# Fitting a helical binder to a thioredoxin-like surface

A phenylalanine juts from a helix on the target, with methionines nearby and charged side chains farther out. It belongs to a thioredoxin-like fold domain-containing protein from unclassified Paracoccaceae, which a 91-residue minibinder meets with its second and third helices. Nothing here has been tested in an assay: structures and effects on binding alike are a model's predictions.

Target sequence, possibly one domain of the protein: MRKLIQTTVTAVMIATAQASAAYELIMVEQQGCHYCERWKEEIGPIYPKTDVGMFAPIRMVDITNVDSTPEIAAAVVFTPTFIITDGERELTRMEGYMSEDFFWGVLEMILERETEFKATGR

Starting binder: DRAEIRRIILILYLMLAYLEAQVEAIGSPEFRREYDLLRMIYRSFADVVEENEDSDDPEDRAQEANGARELFELMRELLAEIIAERRRRAA

Here is the predicted structure of the unmutated complex.
Amino acid sequence: MRKLIQTTVTAVMIATAQASAAYELIMVEQQGCHYCERWKEEIGPIYPKTDVGMFAPIRMVDITNVDSTPEIAAAVVFTPTFIITDGERELTRMEGYMSEDFFWGVLEMILERETEFKATGR
Amino acid sequence: DRAEIRRIILILYLMLAYLEAQVEAIGSPEFRREYDLLRMIYRSFADVVEENEDSDDPEDRAQEANGARELFELMRELLAEIIAERRRRAA
């Protein structure tokens, strides 16, 4: 993860911040996926209300549409698969959904390592 | 069949114990926080594996395999960061 420490002209800092604000979380799903349904039940209603969810808004993609989703860098062979993008390309992915705590913990670690996201914690 | 996932849980536990020793030695609050998060994730993973012990559902087995892989990679990444920091301090 690269940290921008430079004191730069405000216009340049604003431009780079706008690019960073384009993050998304793509959830690749399919019909009949019971772990996808568990995520939607346990996380789905809460996700957009969290700091993580506002930083990387969720976008659902059916597995049959992966080939027409240019941000996705490689085949998806497992659902759910969560793909973090910068709005143009995939940065990383996590396959599966184990539990709420596992999901939040892994996502926080990945975002802190791959992006400028900073967990405020509480 | 369940012997493989139990071996993986033991390996992850030992990696976590090794990471704890490295975090203690370096004394960084930020590495401590990342370690604490990894410990929580490990505990959640192990709990799910135990809850699904008797399941015959192949989807449960696939989720366990993916969770183990994810956790292993996160532990490796933290260790790599600690090693890099030790090299900086030694310079």
């Amino acid at each position: 993860m690269r940290k921008l420490i430079q004191t730069t002209v405000t216009a340049v800092m604003i431009a780079t911040a706008q690019a960073s604000a384009a993050y998304e979380l793509i959830m690749v799903e399919q019909q009949g996926c019971h772990y996808c349904e568990r995520w939607k039940e346990e996380i789905g209603p809460i996700y957009p209300k969290t700091d993580v969810g506002m930083f990387a808004p969720i976008r659902m993609v059916d597995i049959t549409n992966v080939d027409s989703t240019p941000e996705i860098a490689a085949a998806v062979v497992f659902t759910p698969t969560f793909i973090i993008t910068d709005g143009e390309r995939e940065l990383t992915r996590m396959e599966g959904y184990m539990s709420e705590d596992f999901f939040w913990g892994v996502l926080e670690m990945i975002l802190e390592r791959e992006t400028e996201f900073k967990a405020t914690g509480r | 069949d369940r012997a493989e996932i139990r071996r993986i849980i033991l390996i992850l536990y030992l990696m976590l114990a090794y990471l704890e020793a490295q975090v203690e030695a370096i004394g960084s609050p930020e590495f401590r926080r990342e370690y604490d998060l990894l410990r929580m994730i490990y505990r959640s993973f192990a709990d799910v594996v135990e809850e699904n012990e008797d399941s015959d559902d192949p989807e449960d087995r696939a989720q366990e395999a993916n969770g183990a892989r994810e956790l292993f990679e996160l532990m490796r990444e933290l260790l790599a960061e600690i090693i890099a920091e030790r090299r900086r301090r030694a310079a």

Each variant makes substitutions in the working design, meaning the best binder so far, and is compared with it. Substitutions carry forward only when they improve the prediction.

## Along the third helix and beside it

Binder Glu59 rests against target His34 and Tyr35, while binder Leu74 lies on target Val106 and Met109. Does the E59P, L74I variant hold onto the target as well as before? No, it is predicted to hold on less well. Pro59 only grazes Tyr35, while Ile74 keeps leucine's partners. Both new residues suit a helix less well than those they replace, so either could be responsible.

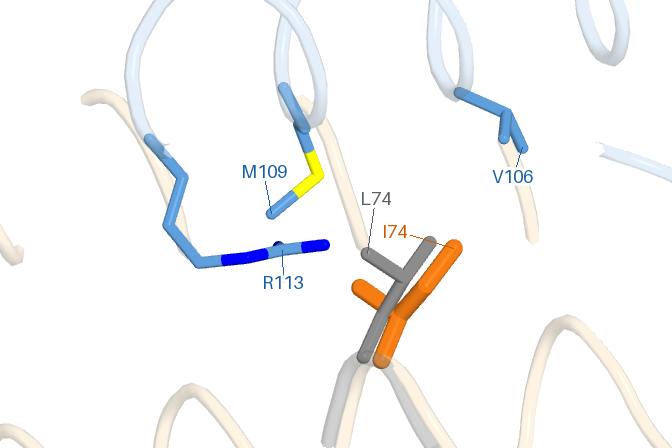
L74I is shown with the old side chain in gray, the new one in orange, and target Val106, Met109 and Arg113 in blue. Each close-up shows one of several predicted models, with close polar atoms joined by dashes; the description keeps to bonds found in a majority of the models.

Binder Val48 contacts target Met98. Could V48M, together with E59Q beside target His34 and Tyr35, weaken the interaction? Yes, the predicted loss is large. Met48 still meets Met98, Gln59 adds hydrogen bonds to the target backbone at Gly32 and His34, and binder Asp57 bonds to His34. These contacts do not explain the loss, though the longer methionine may fit poorly.

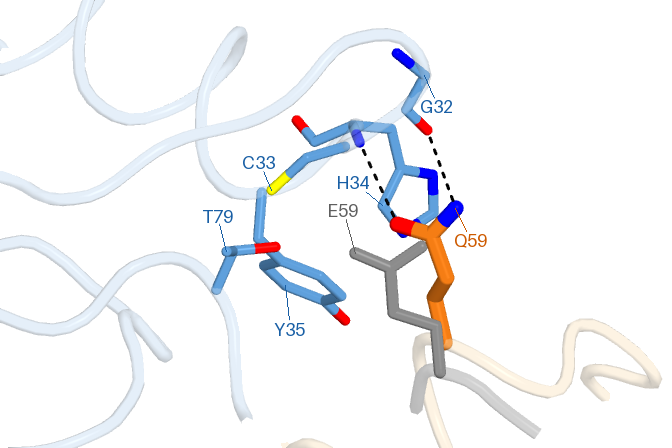
E59Q appears beside target Gly32, His34 and Tyr35.

Binder Ser44 hydrogen-bonds to target Ser99, and binder Gln63 touches target Tyr35 and Phe78 while bonding to the Tyr97 backbone. Which binds more strongly, the S44E, Q63R variant or the working design? Neither; they are modelled as equivalent. Glu44 keeps the Ser99 bond, and Arg63 bonds to Tyr35 and the backbone of target Tyr97 and Met98. Each also nears a like charge, target Asp101 and Arg38 respectively, which may cancel any gain.

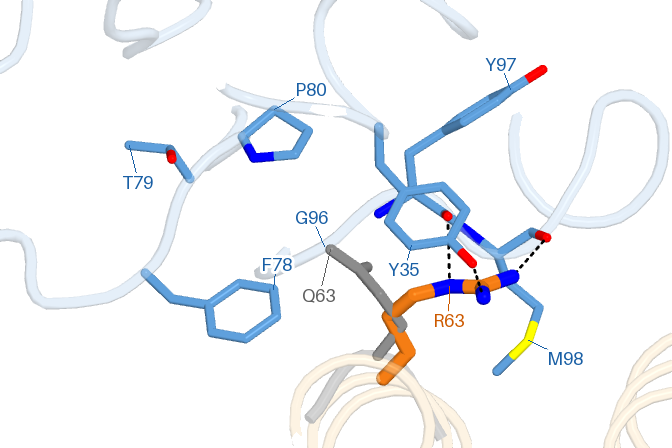
Q63R is drawn with target Tyr35, Phe78, Tyr97 and Met98.

Binder Glu77 forms a salt bridge with target Arg113. How does E77Q alter the interaction? It leaves predicted binding essentially unchanged. Gln77 hydrogen-bonds to the same arginine, suggesting that a negative charge is optional here.

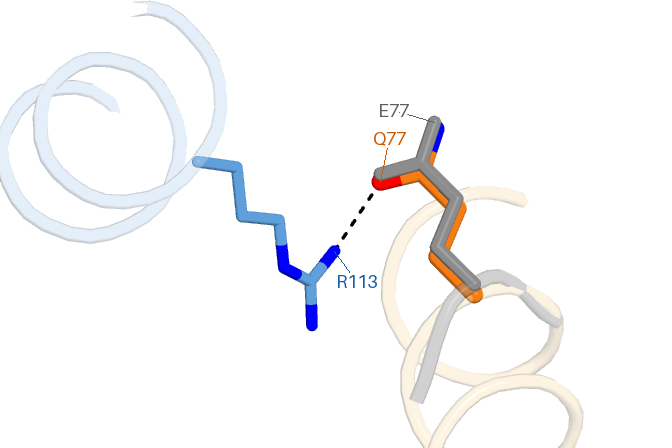
E77Q faces target Arg113.

Were the binder to carry S44L and E77R, replacing its polar partners for target Ser99 and Arg113, how would it fare? It is expected to do far worse than the working design. Leu44 rests against target Asp101, and Arg77 pairs with target Glu114 but sits close to Arg113. A bulky nonpolar group beside an acid, repulsion between arginines, or both may account for this.

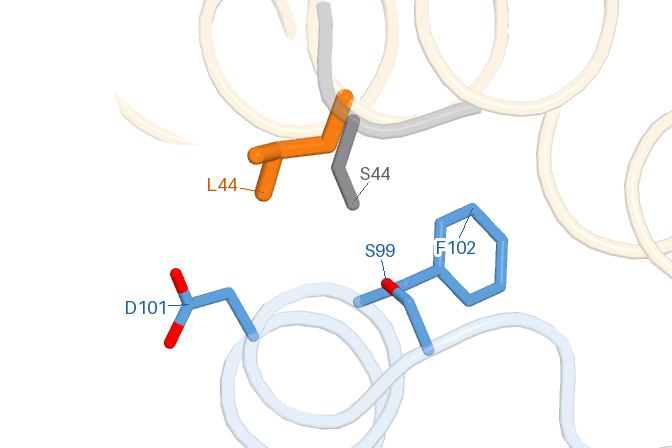
S44L is shown with target Ser99, Asp101 and Phe102.

## The central patch and its flanking loops

Binder Gly67 only brushes target Met98 and Phe102, and binder Leu78 has no lasting target contact. Does the G67Y, L78W variant hold on as well as before? No, its computed grip is far weaker. Tyr67 meets target Tyr97, Met98 and Phe102 and makes backbone hydrogen bonds, but binder Phe45 loses Met98. Trp78 finds no steady partner. The tyrosine may crowd the interface, or the tryptophan may disturb the binder itself.

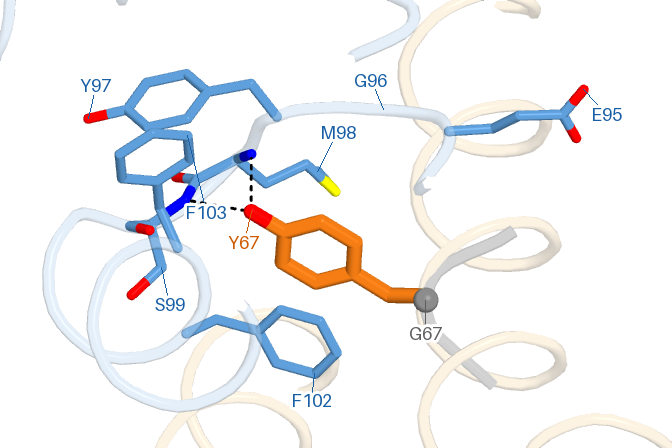
G67Y appears among target Tyr97, Met98, Ser99 and Phe102.

Binder Arg69 makes a salt bridge with target Glu95. Could R69K weaken the interaction? That is unlikely; predicted binding stays similar. The shorter lysine hardly reaches Glu95, so this bridge seems to contribute little.

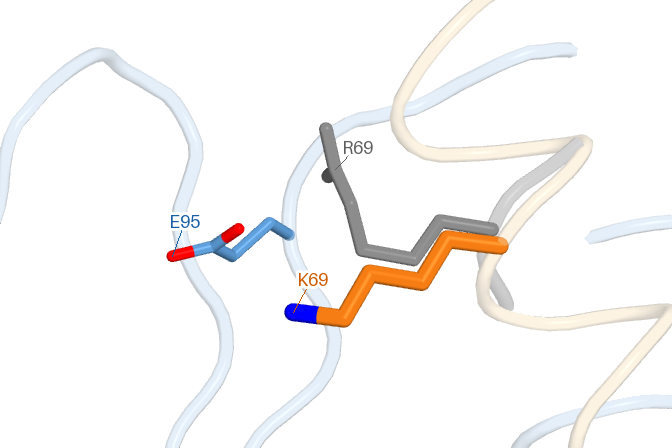
R69K lies opposite target Glu95.

Binder Glu34 grazes target Met109, while binder Gln63 engages target Tyr35, Phe78 and the Tyr97 backbone. Which binds more strongly, the E34V, Q63V variant or the working design? The prediction favors the working design. Val34 remains at the fringe, and Val63 touches target Tyr35 and Met98 but gives up Phe78 and the backbone bond. Valine's short, nonpolar side chain at 63 is a plausible cause, although E34V may contribute.

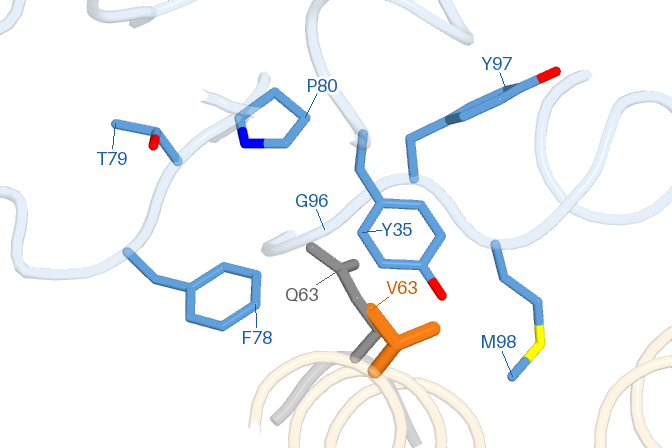
Q63V is drawn with target Tyr35, Phe78, Tyr97 and Met98.

Binder Phe45 lies against target Met98 and Phe102, and binder Glu64 just reaches Met98. How do F45I and E64Y alter the interaction? Its modelled strength stays about the same. Ile45 keeps both partners, and Tyr64 settles onto Met98. An aromatic ring at 45 seems dispensable, at least in this pairing.

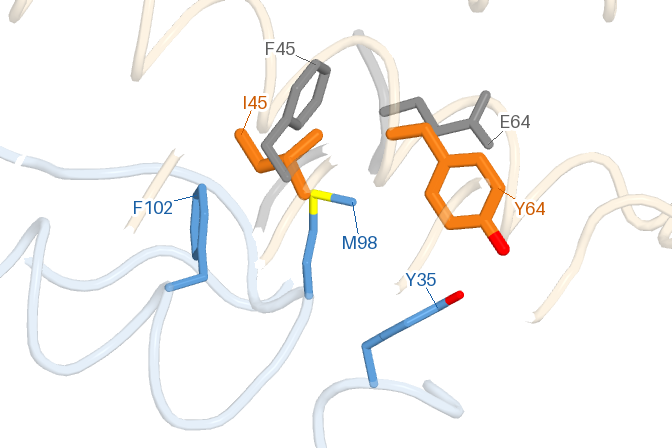
F45I and E64Y appear with target Tyr35, Met98 and Phe102.

Binder Ile41 nestles against target Phe102, Gly105 and Val106, next to binder Phe45 on Met98 and Phe102. How would a binder carrying I41W and F45M fare? It is predicted to be far worse. Trp41 retains only Phe102, Met45 retains only Met98, and binder Leu74 loses target Met109. Glycine leaves a shallow hollow on a helix, which may accommodate isoleucine but not tryptophan, though either substitution could drive the loss.

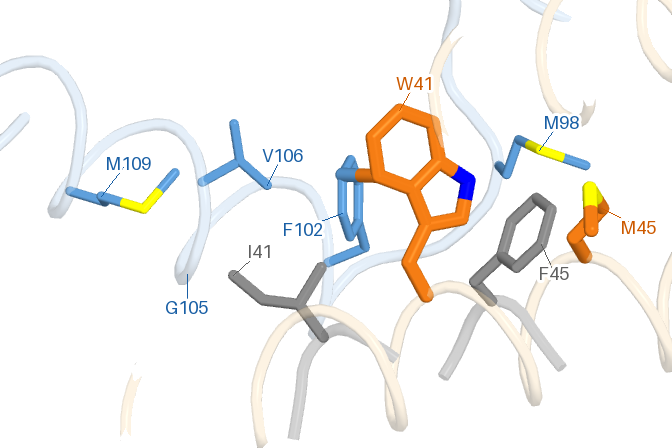
I41W and F45M are shown against target Met98, Phe102, Gly105 and Val106.

## The near end of the third helix

With E59Q alone replacing the glutamate on target His34 and Tyr35, does the binder hold on as well as before? Yes, about as well in the prediction. The hydrogen bonds to target Gly32 and His34 reappear without evident benefit. This points to V48M as the likely source of the large loss when the two are combined.

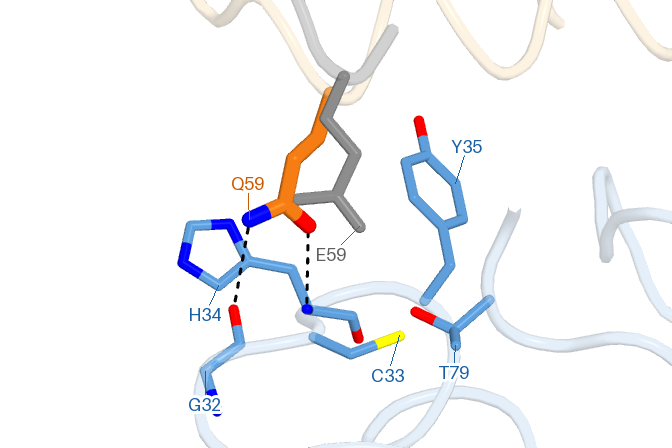
E59Q sits near target Gly32, Cys33, His34 and Tyr35.

E59D shortens that same side chain on target His34 and Tyr35, while E77L replaces the acid paired with target Arg113. Could they weaken the interaction? Probably not; it is expected to stay similar. Asp59 keeps both neighbors, and Leu77 leans on Arg113, whose side chain has a nonpolar stem. Both positions appear fairly tolerant.

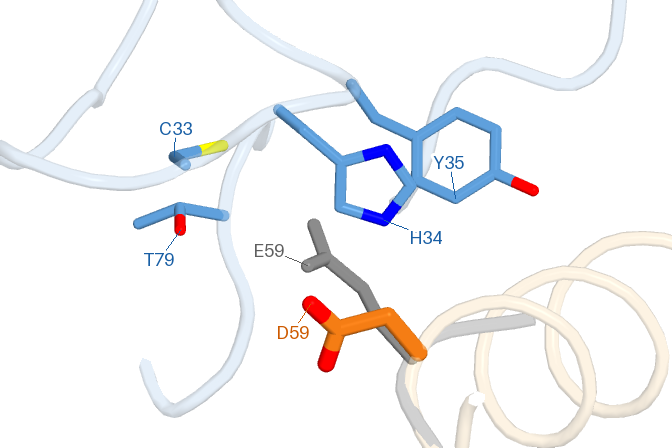
E59D is drawn beside target His34 and Tyr35.

E64S changes a binder residue that only skims target Met98. Which binds more strongly, this variant or the working design? Neither stands out in the prediction. Serine skims Met98 too, so the glutamate probably adds little.

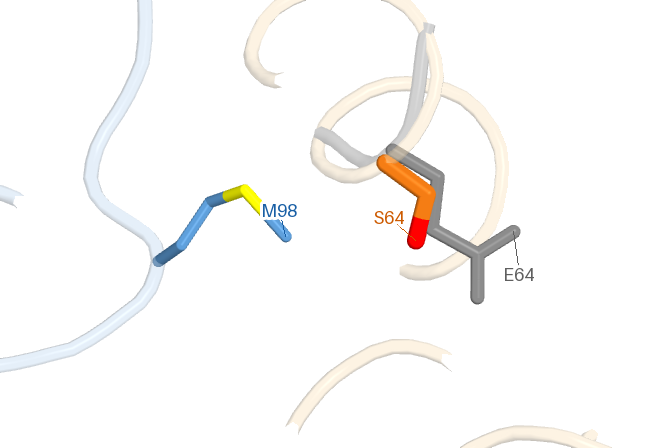
E64S appears with target Met98.

## The target's helix and neighboring strand

Binder Ser44 bonds to target Ser99, whereas binder Glu81 has no stable target partner. How do S44A and E81D alter the interaction? It is predicted to be enhanced, and both enter the working design. Ala44 fits against target Asp101 and Phe102, and Asp81 forms a salt bridge with target Arg113, although binder Glu59 leaves target His34. The gain could come from compact, helix-friendly alanine, the new charge pair, or both.

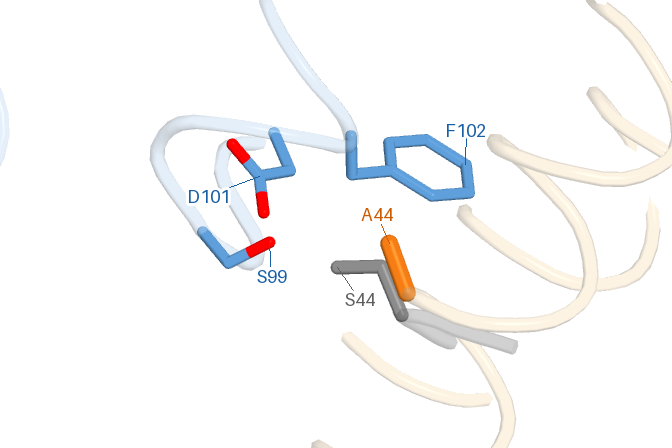
S44A is shown with target Ser99, Asp101 and Phe102.

In this design, binder Asn66 touches target Phe78 and Glu95, and binder Glu70 touches target Val106. Were it to carry N66A and E70R, how would it fare? It is expected to do better, so both are kept. Ala66 preserves asparagine's contacts, and Arg70 reaches target Ile110. Alanine may steady the helix, and arginine may suit the neighborhood of acidic Glu95, but their effects cannot be separated.

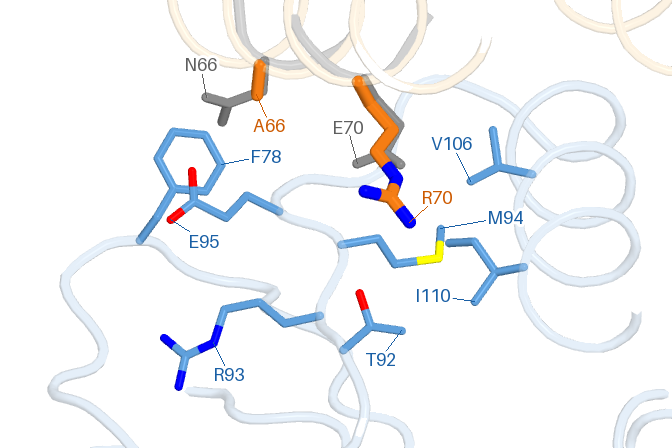
E70R and N66A appear with target Phe78, Glu95, Val106 and Ile110.

Binder Val48 rests on target Met98, and binder Gln63 meets target Tyr35, Phe78 and the Tyr97 backbone. Does the V48L, Q63F variant hold on as well as before? No, modelled binding is far weaker. Leu48 keeps Met98. Phe63 spreads over target Tyr35, Phe78, Gly96 and Met98 without the backbone bond, and binder Ala66 loses Phe78 and Glu95. Extra bulk at 48 and lost hydrogen bonding at 63 both echo earlier setbacks, and either may matter.

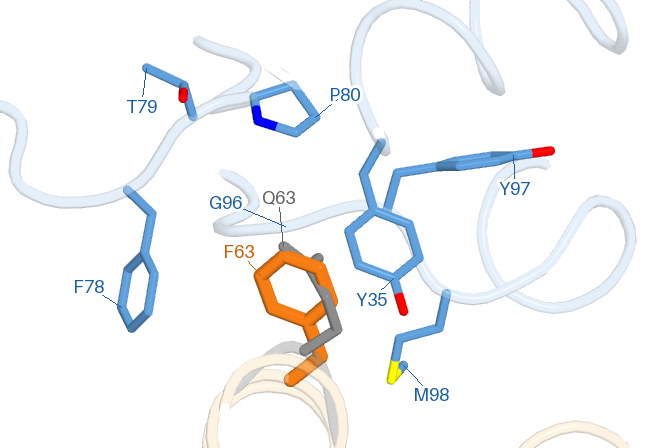
Q63F is drawn among target Tyr35, Phe78, Gly96 and Met98.

Binder Leu78 now lightly brushes target Arg113. Could L78V weaken the interaction? That is unlikely; it is predicted to strengthen it, and it joins the working design. Val78 itself only grazes target Met109 and Arg113, so the benefit is probably indirect. Binder Glu34 and Glu64 settle onto target Met109 and Met98 respectively, and binder Gln63 bonds to the backbone of target Thr79, while binder Leu37 leaves target Glu108. The smaller side chain may let the helices seat better.

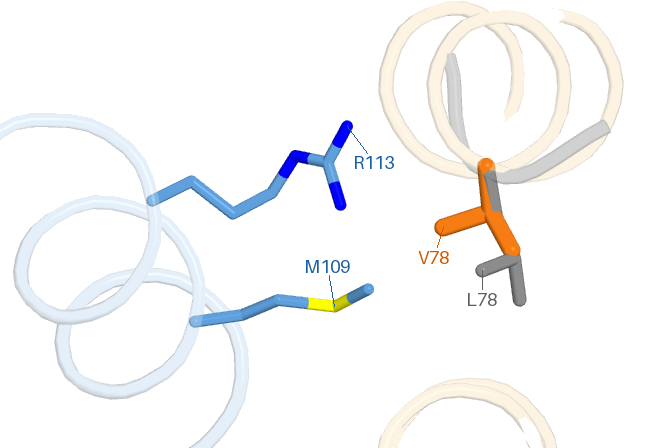
L78V lies near target Met109 and Arg113.

## Behind the binding face

Binder Phe72 makes no sustained contact with the target. Which binds more strongly, the F72H variant or the working design? Neither; they are computed to be equivalent. His72 also stays clear of the target, which probably explains the indifference, and phenylalanine is retained.

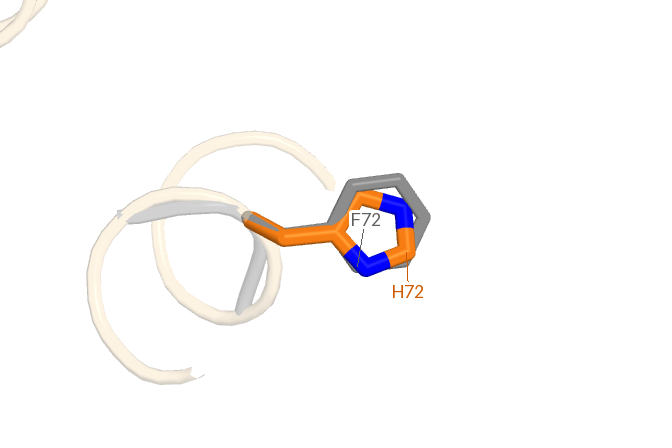
F72H is shown with no target residue close enough to draw.

## The whole interface

The best design carries S44A, N66A, E70R, L78V and E81D. It is predicted to bind far better than the starting binder, and its interface is modelled with confidence.

Final binder: DRAEIRRIILILYLMLAYLEAQVEAIGSPEFRREYDLLRMIYRAFADVVEENEDSDDPEDRAQEAAGARRLFELMREVLADIIAERRRRAA

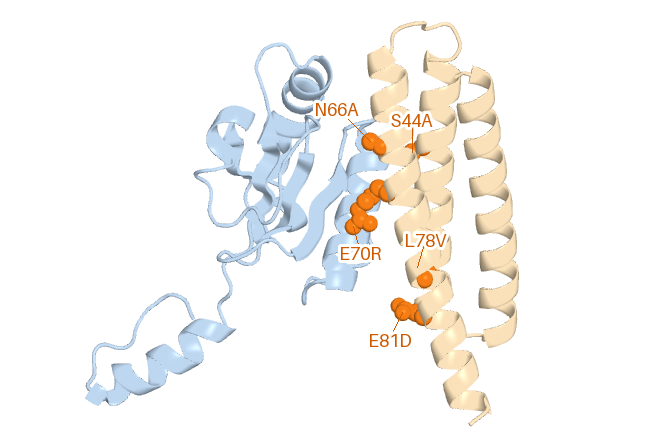
The final complex shows the target in pale blue and the binder in pale orange, with side chains that differ from the start as orange spheres.

The predictions favor a closely fitted nonpolar center, with binder Leu37, Leu38, Ile41, Phe45, Val48, Leu71 and Leu74 covering target Met98, Phe102, Gly105, Val106 and Met109. Isoleucine can also serve at 45, at least alongside E64Y. Next to this patch, they favor a side chain at binder position 63 that can hydrogen-bond to the target backbone, as glutamine does.

Around the center, the favored binder has valine at 78, alanines at 44 and 66, arginine at 70, and aspartate at 81 facing target Arg113. Only the valine's benefit is isolated, since the others arrive in pairs. Binder positions 59, 64, 69 and 77 accept some variation with little predicted effect.

The predictions discourage larger side chains at binder positions 41, 48, 67 and 78, and nonpolar ones at 63. They also count against the pairings of E59P with L74I and S44L with E77R. All these warnings come from double substitutions, so they are less certain for any one residue. Overall, this surface appears to reward a comfortable fit more than added bulk or extra contacts.